The starting design is a 68-residue minibinder that lays two helices against a bacterial HTH-type transcriptional regulator.

Target sequence: MSDVQEYHDLLKEAEDVVVSALADTMDLYGVTPSVGRLYGMLYFMDEPVTLDQMSEELGMSKPTMSTSIRSLQNIDMVHKVWKKGVRKDLYEAEKDFSKSFFSFFCKKWQREISVNLEAIEEAENKLQILLNDENVPEEITVKAKRNLAQITESKQYYYFLKKVVKVFDDRRIIDILNEELAKE

Starting binder sequence: SKKREQAVKNLKRFKLQMQMAVAAMKQRLSDVESDPGGDESEAIDLQANIMMSSIMIEVIKLLIKILQ

Structure prediction before any mutation:
Amino acid sequence: MSDVQEYHDLLKEAEDVVVSALADTMDLYGVTPSVGRLYGMLYFMDEPVTLDQMSEELGMSKPTMSTSIRSLQNIDMVHKVWKKGVRKDLYEAEKDFSKSFFSFFCKKWQREISVNLEAIEEAENKLQILLNDENVPEEITVKAKRNLAQITESKQYYYFLKKVVKVFDDRRIIDILNEELAKE
Amino acid sequence: SKKREQAVKNLKRFKLQMQMAVAAMKQRLSDVESDPGGDESEAIDLQANIMMSSIMIEVIKLLIKILQ
Repeated sequence: MSDVQEYHDLLKEAEDVVVSALADTMDLYGVTPSVGRLYGMLYFMDEPVTLDQMSEELGMSKPTMSTSIRSLQNIDMVHKVWKKGVRKDLYEAEKDFSKSFFSFFCKKWQREISVNLEAIEEAENKLQILLNDENVPEEITVKAKRNLAQITESKQYYYFLKKVVKVFDDRRIIDILNEELAKE
Repeated sequence: SKKREQAVKNLKRFKLQMQMAVAAMKQRLSDVESDPGGDESEAIDLQANIMMSSIMIEVIKLLIKILQ
């Protein structure tokens, strides 16, 4: 009995070393130790777990646990799993960290690119109205022409970013990096 | 090549844009954490976004270095 407990304690200690290293890495990038420990716990689970199981293991309230798990879901580090005959939501860690990373990047920047391109198109339309109006004072026309040139350049920048995001979304970044390294 | 140089310029601009976003998120996180009424959910979301954006900045730095 006590020897078996010592082996369980040693296994837990070994897991805690890895979990602590993950949490330290996440803390370097601004994630609280609590969120990092939640992910690390899930990383070592053999089966998907409920919020109740997570709350009990980590000693966190259910509201705090729910908020933490949602944050991890938003960056695709945790996902919900369905099992036949289980009514409660089950969660498990995404163990392919690069998959989570690229998914987060693509989600965030696809949205940002779309918002900026829409704003640029609206601004272009308004500037063209000024440039087509003969009654507009010259000082405003000069500024409108300068602004239009700057916005058009920014439009090309966002088209470039759209291509970058697509390369990450298609997971072709590894192929592109290998091709560039092979040229050396 | 001219296309490689333009891509490096665009990646440097992207890196700067992401660095500015991270700096803004870090400032907002500091404000939320120092406010007794601050939103814990917002702080956790900011932390996750700061982490992932910071990692992407390092990937972009590597791409710039490889292409130069």

The binder's first helix sits against target Trp109, Tyr157 and Phe160. Its second runs along a largely hydrophobic surface that includes target Tyr29, Ile75, Phe101 and Phe168. None of these binders has been made or assayed, so every structure and binding effect is a computed prediction. Each candidate is compared with the parent sequence, the best design up to that point.

## Candidate 1

Q: Binder Phe14 rests against target Phe105, Trp109 and Leu161, with a backbone hydrogen bond to Tyr157. Suppose phenylalanine 14 to leucine is introduced. What happens to binding?

A: Probably little changes, and the parent sequence stays. Leucine touches target Tyr157 and Leu161, while binder Met18 picks up target Phe105. A smaller hydrophobic side chain seems adequate.

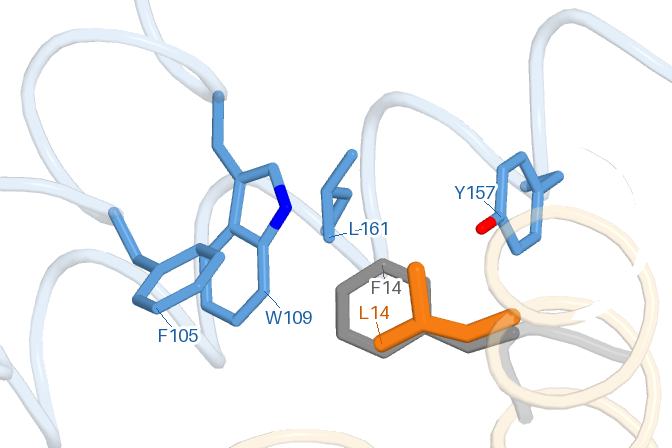
Phenylalanine 14 (gray) to leucine (orange), with target Phe105, Trp109, Tyr157 and Leu161 in blue. In every panel, a dashed line is a polar contact in that particular model; some don't hold up in repeat predictions, and the text doesn't count them.

## Candidate 2

Q: Binder Ile55 contacts target Tyr29, Phe97 and Phe101. Briefly, what does isoleucine 55 to tyrosine do to binding?

A: It has no clear predicted effect and is not kept. Tyrosine retains only target Phe101, while binder Leu63 gains target Phe168, perhaps offsetting the loss.

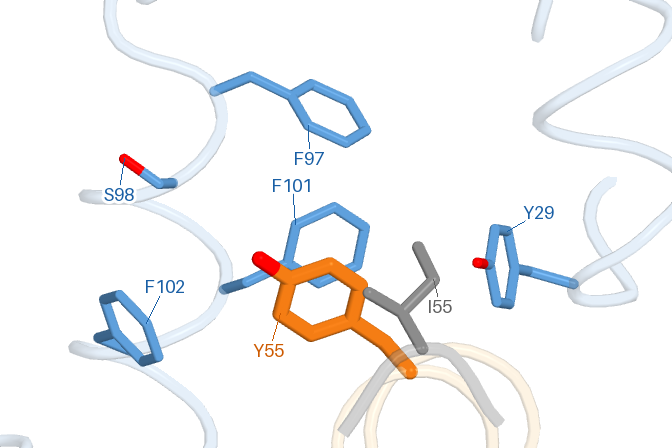
Isoleucine 55 to tyrosine, with target Tyr29, Phe97 and Phe101.

## Candidate 3

Q: Does phenylalanine 14 to glutamine, amid target Phe105, Trp109 and Leu161, compromise binding relative to the parent sequence?

A: Yes, predicted binding weakens, so binder Phe14 stays. The complex cannot be modelled reliably, leaving the new contacts unknown. Since leucine is tolerated, the likely problem is a polar amide in hydrophobic surroundings.

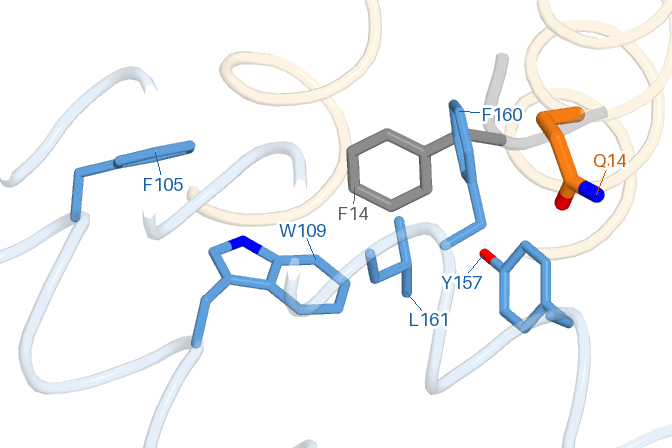
Phenylalanine 14 to glutamine, with target Phe105, Trp109, Tyr157 and Leu161.

## Candidate 4

Q: Binder Ala48, on the second helix, touches target Ile75. Is the alanine 48 to leucine variant a stronger binder?

A: Yes, it is predicted to be much stronger, and it becomes the parent sequence. Leucine reaches target Val31, Ser71 and Leu72 as well as Ile75, apparently filling a hollow that alanine leaves empty. Binder Ile44 and Met52 also gain contacts, although binder Arg13 loses its salt bridge to target Glu153.

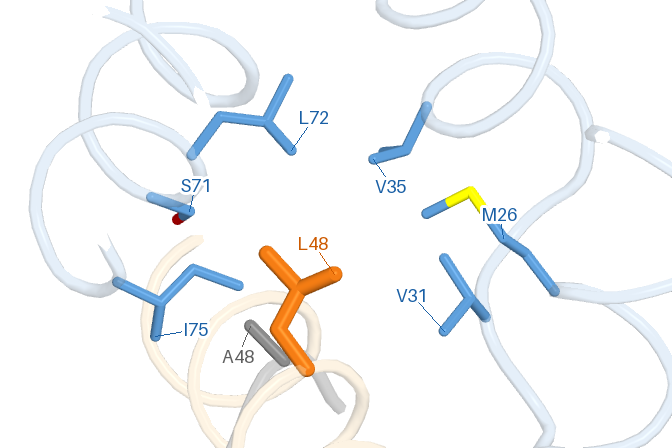
Alanine 48 to leucine, with target Val31, Ser71, Leu72 and Ile75.

## Candidate 5

Q: Binder Ala21, on the first helix, has no consistent contact with the target. Does alanine 21 to glutamine hurt or help binding?

A: It is predicted to help and is carried forward. Glutamine hydrogen-bonds to target Lys108 and Glu112 and lies against Trp109. Its length, and an amide that both donates and accepts hydrogen bonds, probably suit these oppositely charged partners.

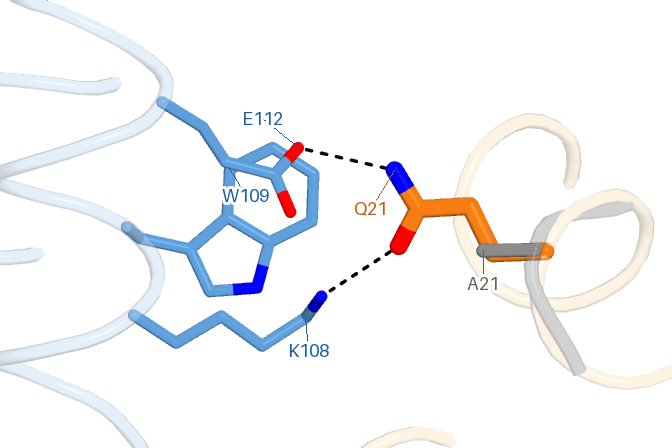
Alanine 21 to glutamine, with target Lys108, Trp109 and Glu112.

## Candidate 6

Q: Binder Ser41 grazes target Thr67 and Ser71, while binder Met56 presses against target Phe101, Phe104 and Phe105. Suppose serine 41 to glycine and methionine 56 to glycine are introduced together. What happens to binding?

A: It likely improves, and both replacements enter the parent sequence. Gly41 remains peripheral, Gly56 only brushes target Phe101 and Phe105, and binder Ile60 now meets target Phe168. Removing bulk may let the helix settle against the aromatic rings, but neither replacement can be credited alone.

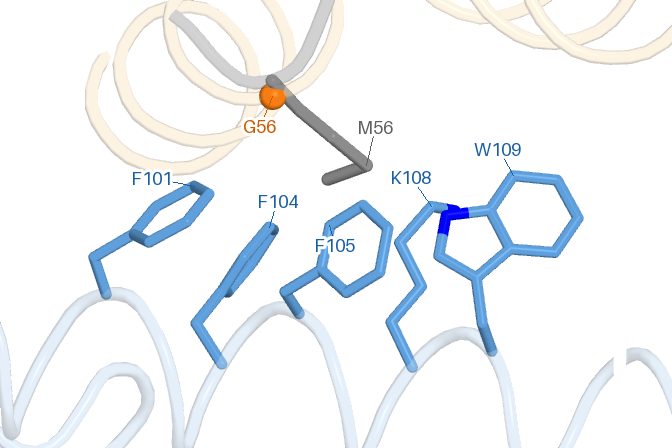
Methionine 56 to glycine, with target Phe101, Phe104 and Phe105.

## Candidate 7

Q: Binder Leu48 sits among target Val31, Ser71, Leu72 and Ile75, and binder Gly56 skims target Phe101 and Phe105. Briefly, what do leucine 48 to phenylalanine and glycine 56 to phenylalanine together do to binding?

A: They greatly impair predicted binding and are dropped. Phe48 contacts target Val31, Val35, Leu72, Ile75 and Met77, and binder Phe56 meets target Phe101, Phe105 and Phe168. However, binder Met52 loses target Ile75, Met77 and Ser100. Either ring, or both, may wedge the helix out of position.

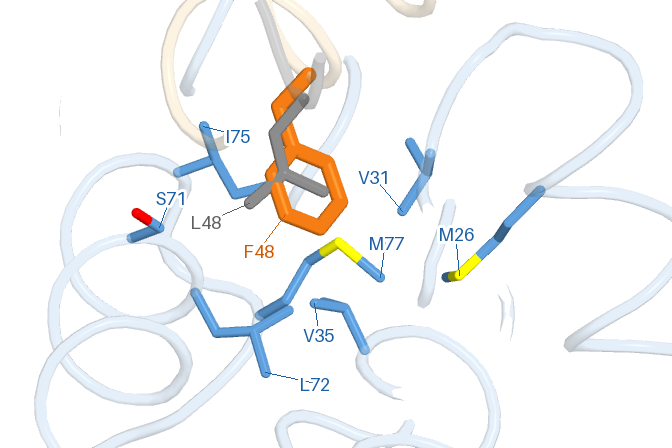
Leucine 48 to phenylalanine, with target Val31, Val35, Leu72, Ile75 and Met77.

## Candidate 8

Q: Binder Ser54 leans on target Tyr29. Does serine 54 to threonine compromise binding?

A: No, it is predicted to match the parent sequence, which stays. Threonine touches the same tyrosine, and its extra methyl group appears to add little.

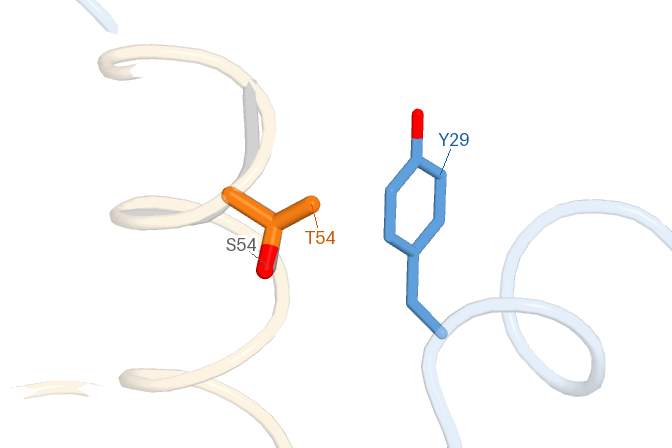
Serine 54 to threonine, with target Tyr29.

## Candidate 9

Q: Binder Asn49 lies against target Phe104. Is the asparagine 49 to lysine variant a stronger binder?

A: No, it is expected to bind about as well and is set aside. Lysine keeps that contact, plausibly through its hydrocarbon stem. A hydrogen bond appears between binder Asp45 and target Asn74, without evident benefit.

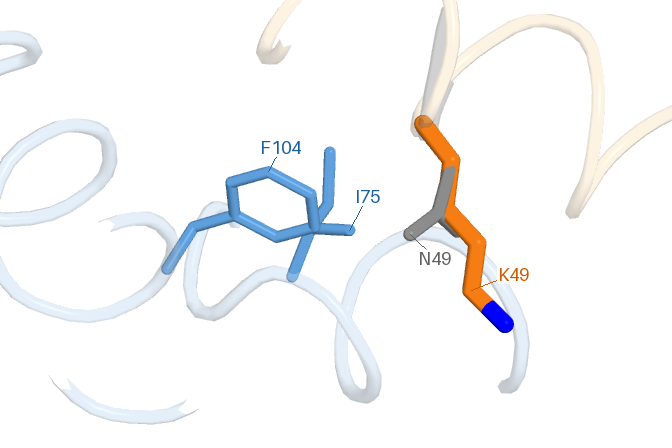
Asparagine 49 to lysine, with target Ile75 and Phe104.

## Candidate 10

Q: Binder Glu40 scarcely reaches target Thr64 and Thr67. Does glutamate 40 to histidine hurt or help binding?

A: Neither, by prediction, so Glu40 stays. Histidine makes the same glancing contacts, suggesting that this position is too peripheral for the lost charge to matter.

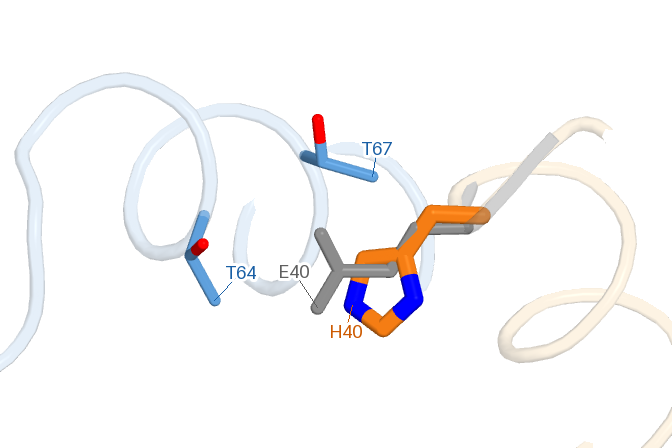
Glutamate 40 to histidine, with target Thr64 and Thr67.

## Candidate 11

Q: Suppose isoleucine 55 to methionine is introduced where the binder meets target Tyr29, Phe97 and Phe101. What happens to binding?

A: Probably very little, and Ile55 stays. Methionine touches the same rings. Together with the tyrosine result, this suggests that the site accepts varied large, mostly nonpolar side chains.

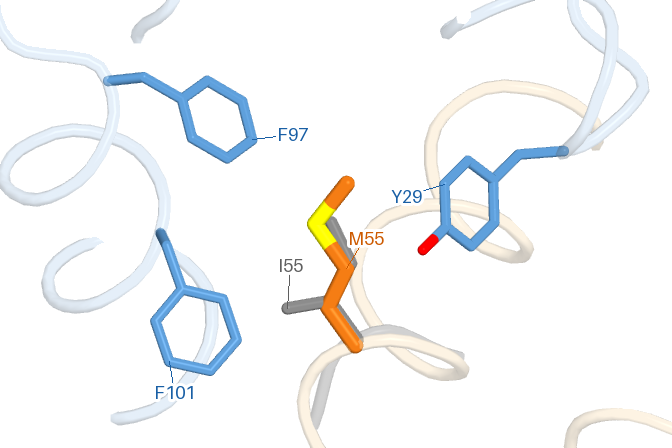
Isoleucine 55 to methionine, with target Tyr29, Phe97 and Phe101.

## Candidate 12

Q: Binder Gly56 makes only faint contact with target Phe101 and Phe105. Briefly, what does glycine 56 to asparagine do to binding?

A: It impairs predicted binding, so glycine stays. Asparagine presses on both rings, while binder Met52 loses target Ile75 and Met77, as in the double phenylalanine candidate. Bulk here may displace the helix, and an amide probably suits this nonpolar patch poorly.

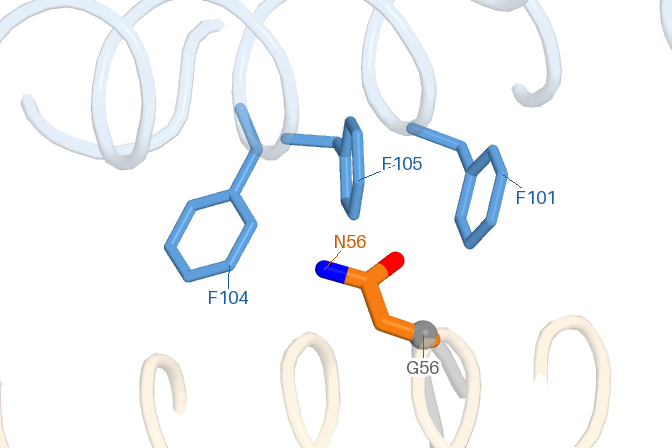
Glycine 56 to asparagine, with target Phe101, Phe104 and Phe105.

## Candidate 13

Q: Binder Arg13 rests on target Tyr157. Does arginine 13 to lysine compromise binding?

A: No, modelled binding matches the parent sequence, which is retained. Lysine rests on the same ring, so either long, positively charged side chain seems to serve.

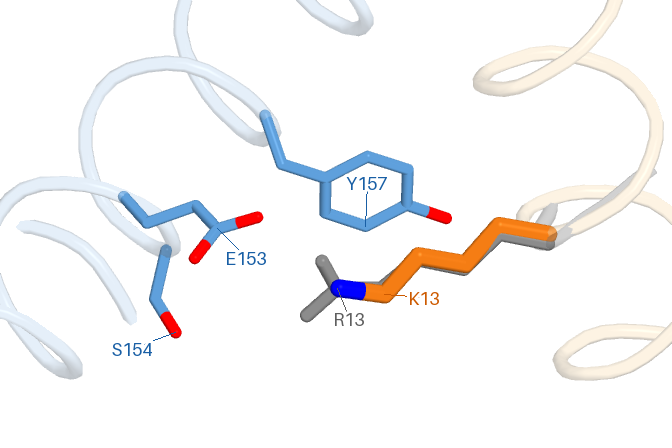
Arginine 13 to lysine, with target Glu153, Ser154 and Tyr157.

## Candidate 14

Q: Binder Gln17 touches target Trp109 and hydrogen-bonds to Tyr157. Is the glutamine 17 to histidine variant a stronger binder?

A: No, its computed binding is similar, and Gln17 stays. Histidine preserves those interactions and adds a hydrogen bond to target Glu112, but the backbone hydrogen bond between binder Phe14 and target Tyr157 disappears. Gain and loss may cancel.

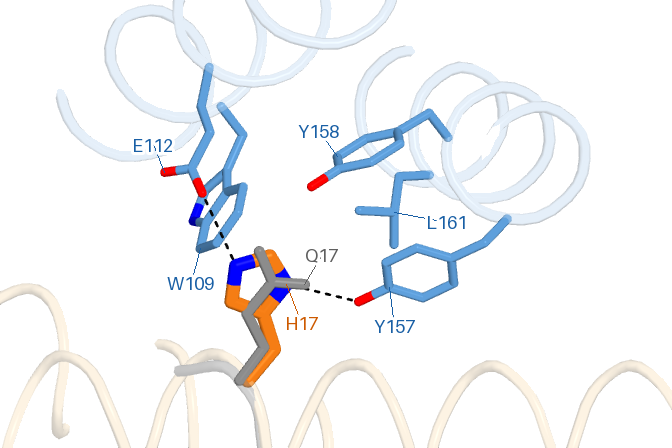
Glutamine 17 to histidine, with target Trp109, Glu112 and Tyr157.

## Candidate 15

Q: Binder Phe14 still nestles among target Phe105, Trp109 and Leu161. Does phenylalanine 14 to glutamate hurt or help binding?

A: It is predicted to hurt severely and is dropped. No dependable bound structure emerges to show its contacts. Burying a charge among hydrophobic residues is probably costly, consistent with leucine being tolerated and glutamine disfavored.

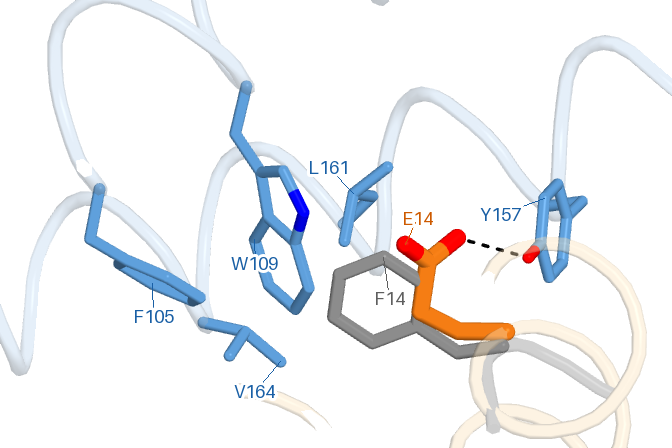
Phenylalanine 14 to glutamate, with target Phe105, Trp109, Tyr157 and Leu161.

## What this target wants

The best design overall is candidate 6, predicted to bind much more strongly than the start. It carries alanine 21 to glutamine, serine 41 to glycine, alanine 48 to leucine and methionine 56 to glycine.

Final binder sequence: SKKREQAVKNLKRFKLQMQMQVAAMKQRLSDVESDPGGDEGEAIDLQLNIMMSSIGIEVIKLLIKILQ

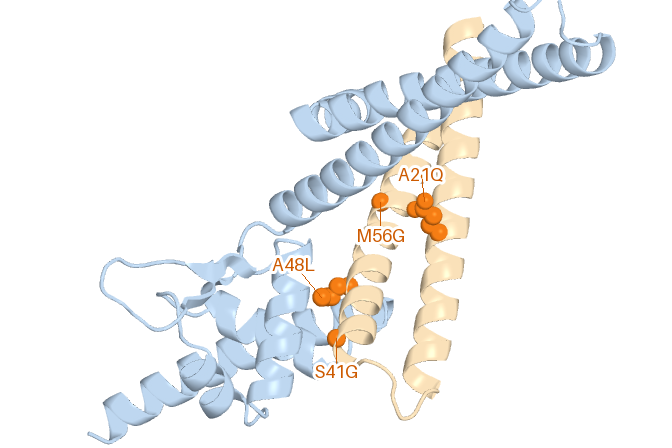
The final complex, with the target pale blue, the binder pale orange and side chains that differ from the start as orange spheres.

On the binder's first helix, the predictions favor a hydrophobic residue at 14, phenylalanine or leucine, near target Leu161. They also favor glutamine at 21, bridging target Lys108 and Glu112.

On the second helix, they favor leucine at 48, in the hollow lined by target Val31, Leu72 and Ile75. Binder Met51, Met52 and Ile55 cover the neighboring aromatic surface, although those methionines are never varied. Glycine is the favored option tried at 56, facing target Phe101 and Phe105, but its advantage over methionine is seen only alongside Gly41.

The replacements tried at binder positions 13, 17, 40, 49, 54 and 55 make little predicted difference. The predictions argue against polar or charged residues at 14, asparagine at 56, and aromatic rings at 48 and 56 together.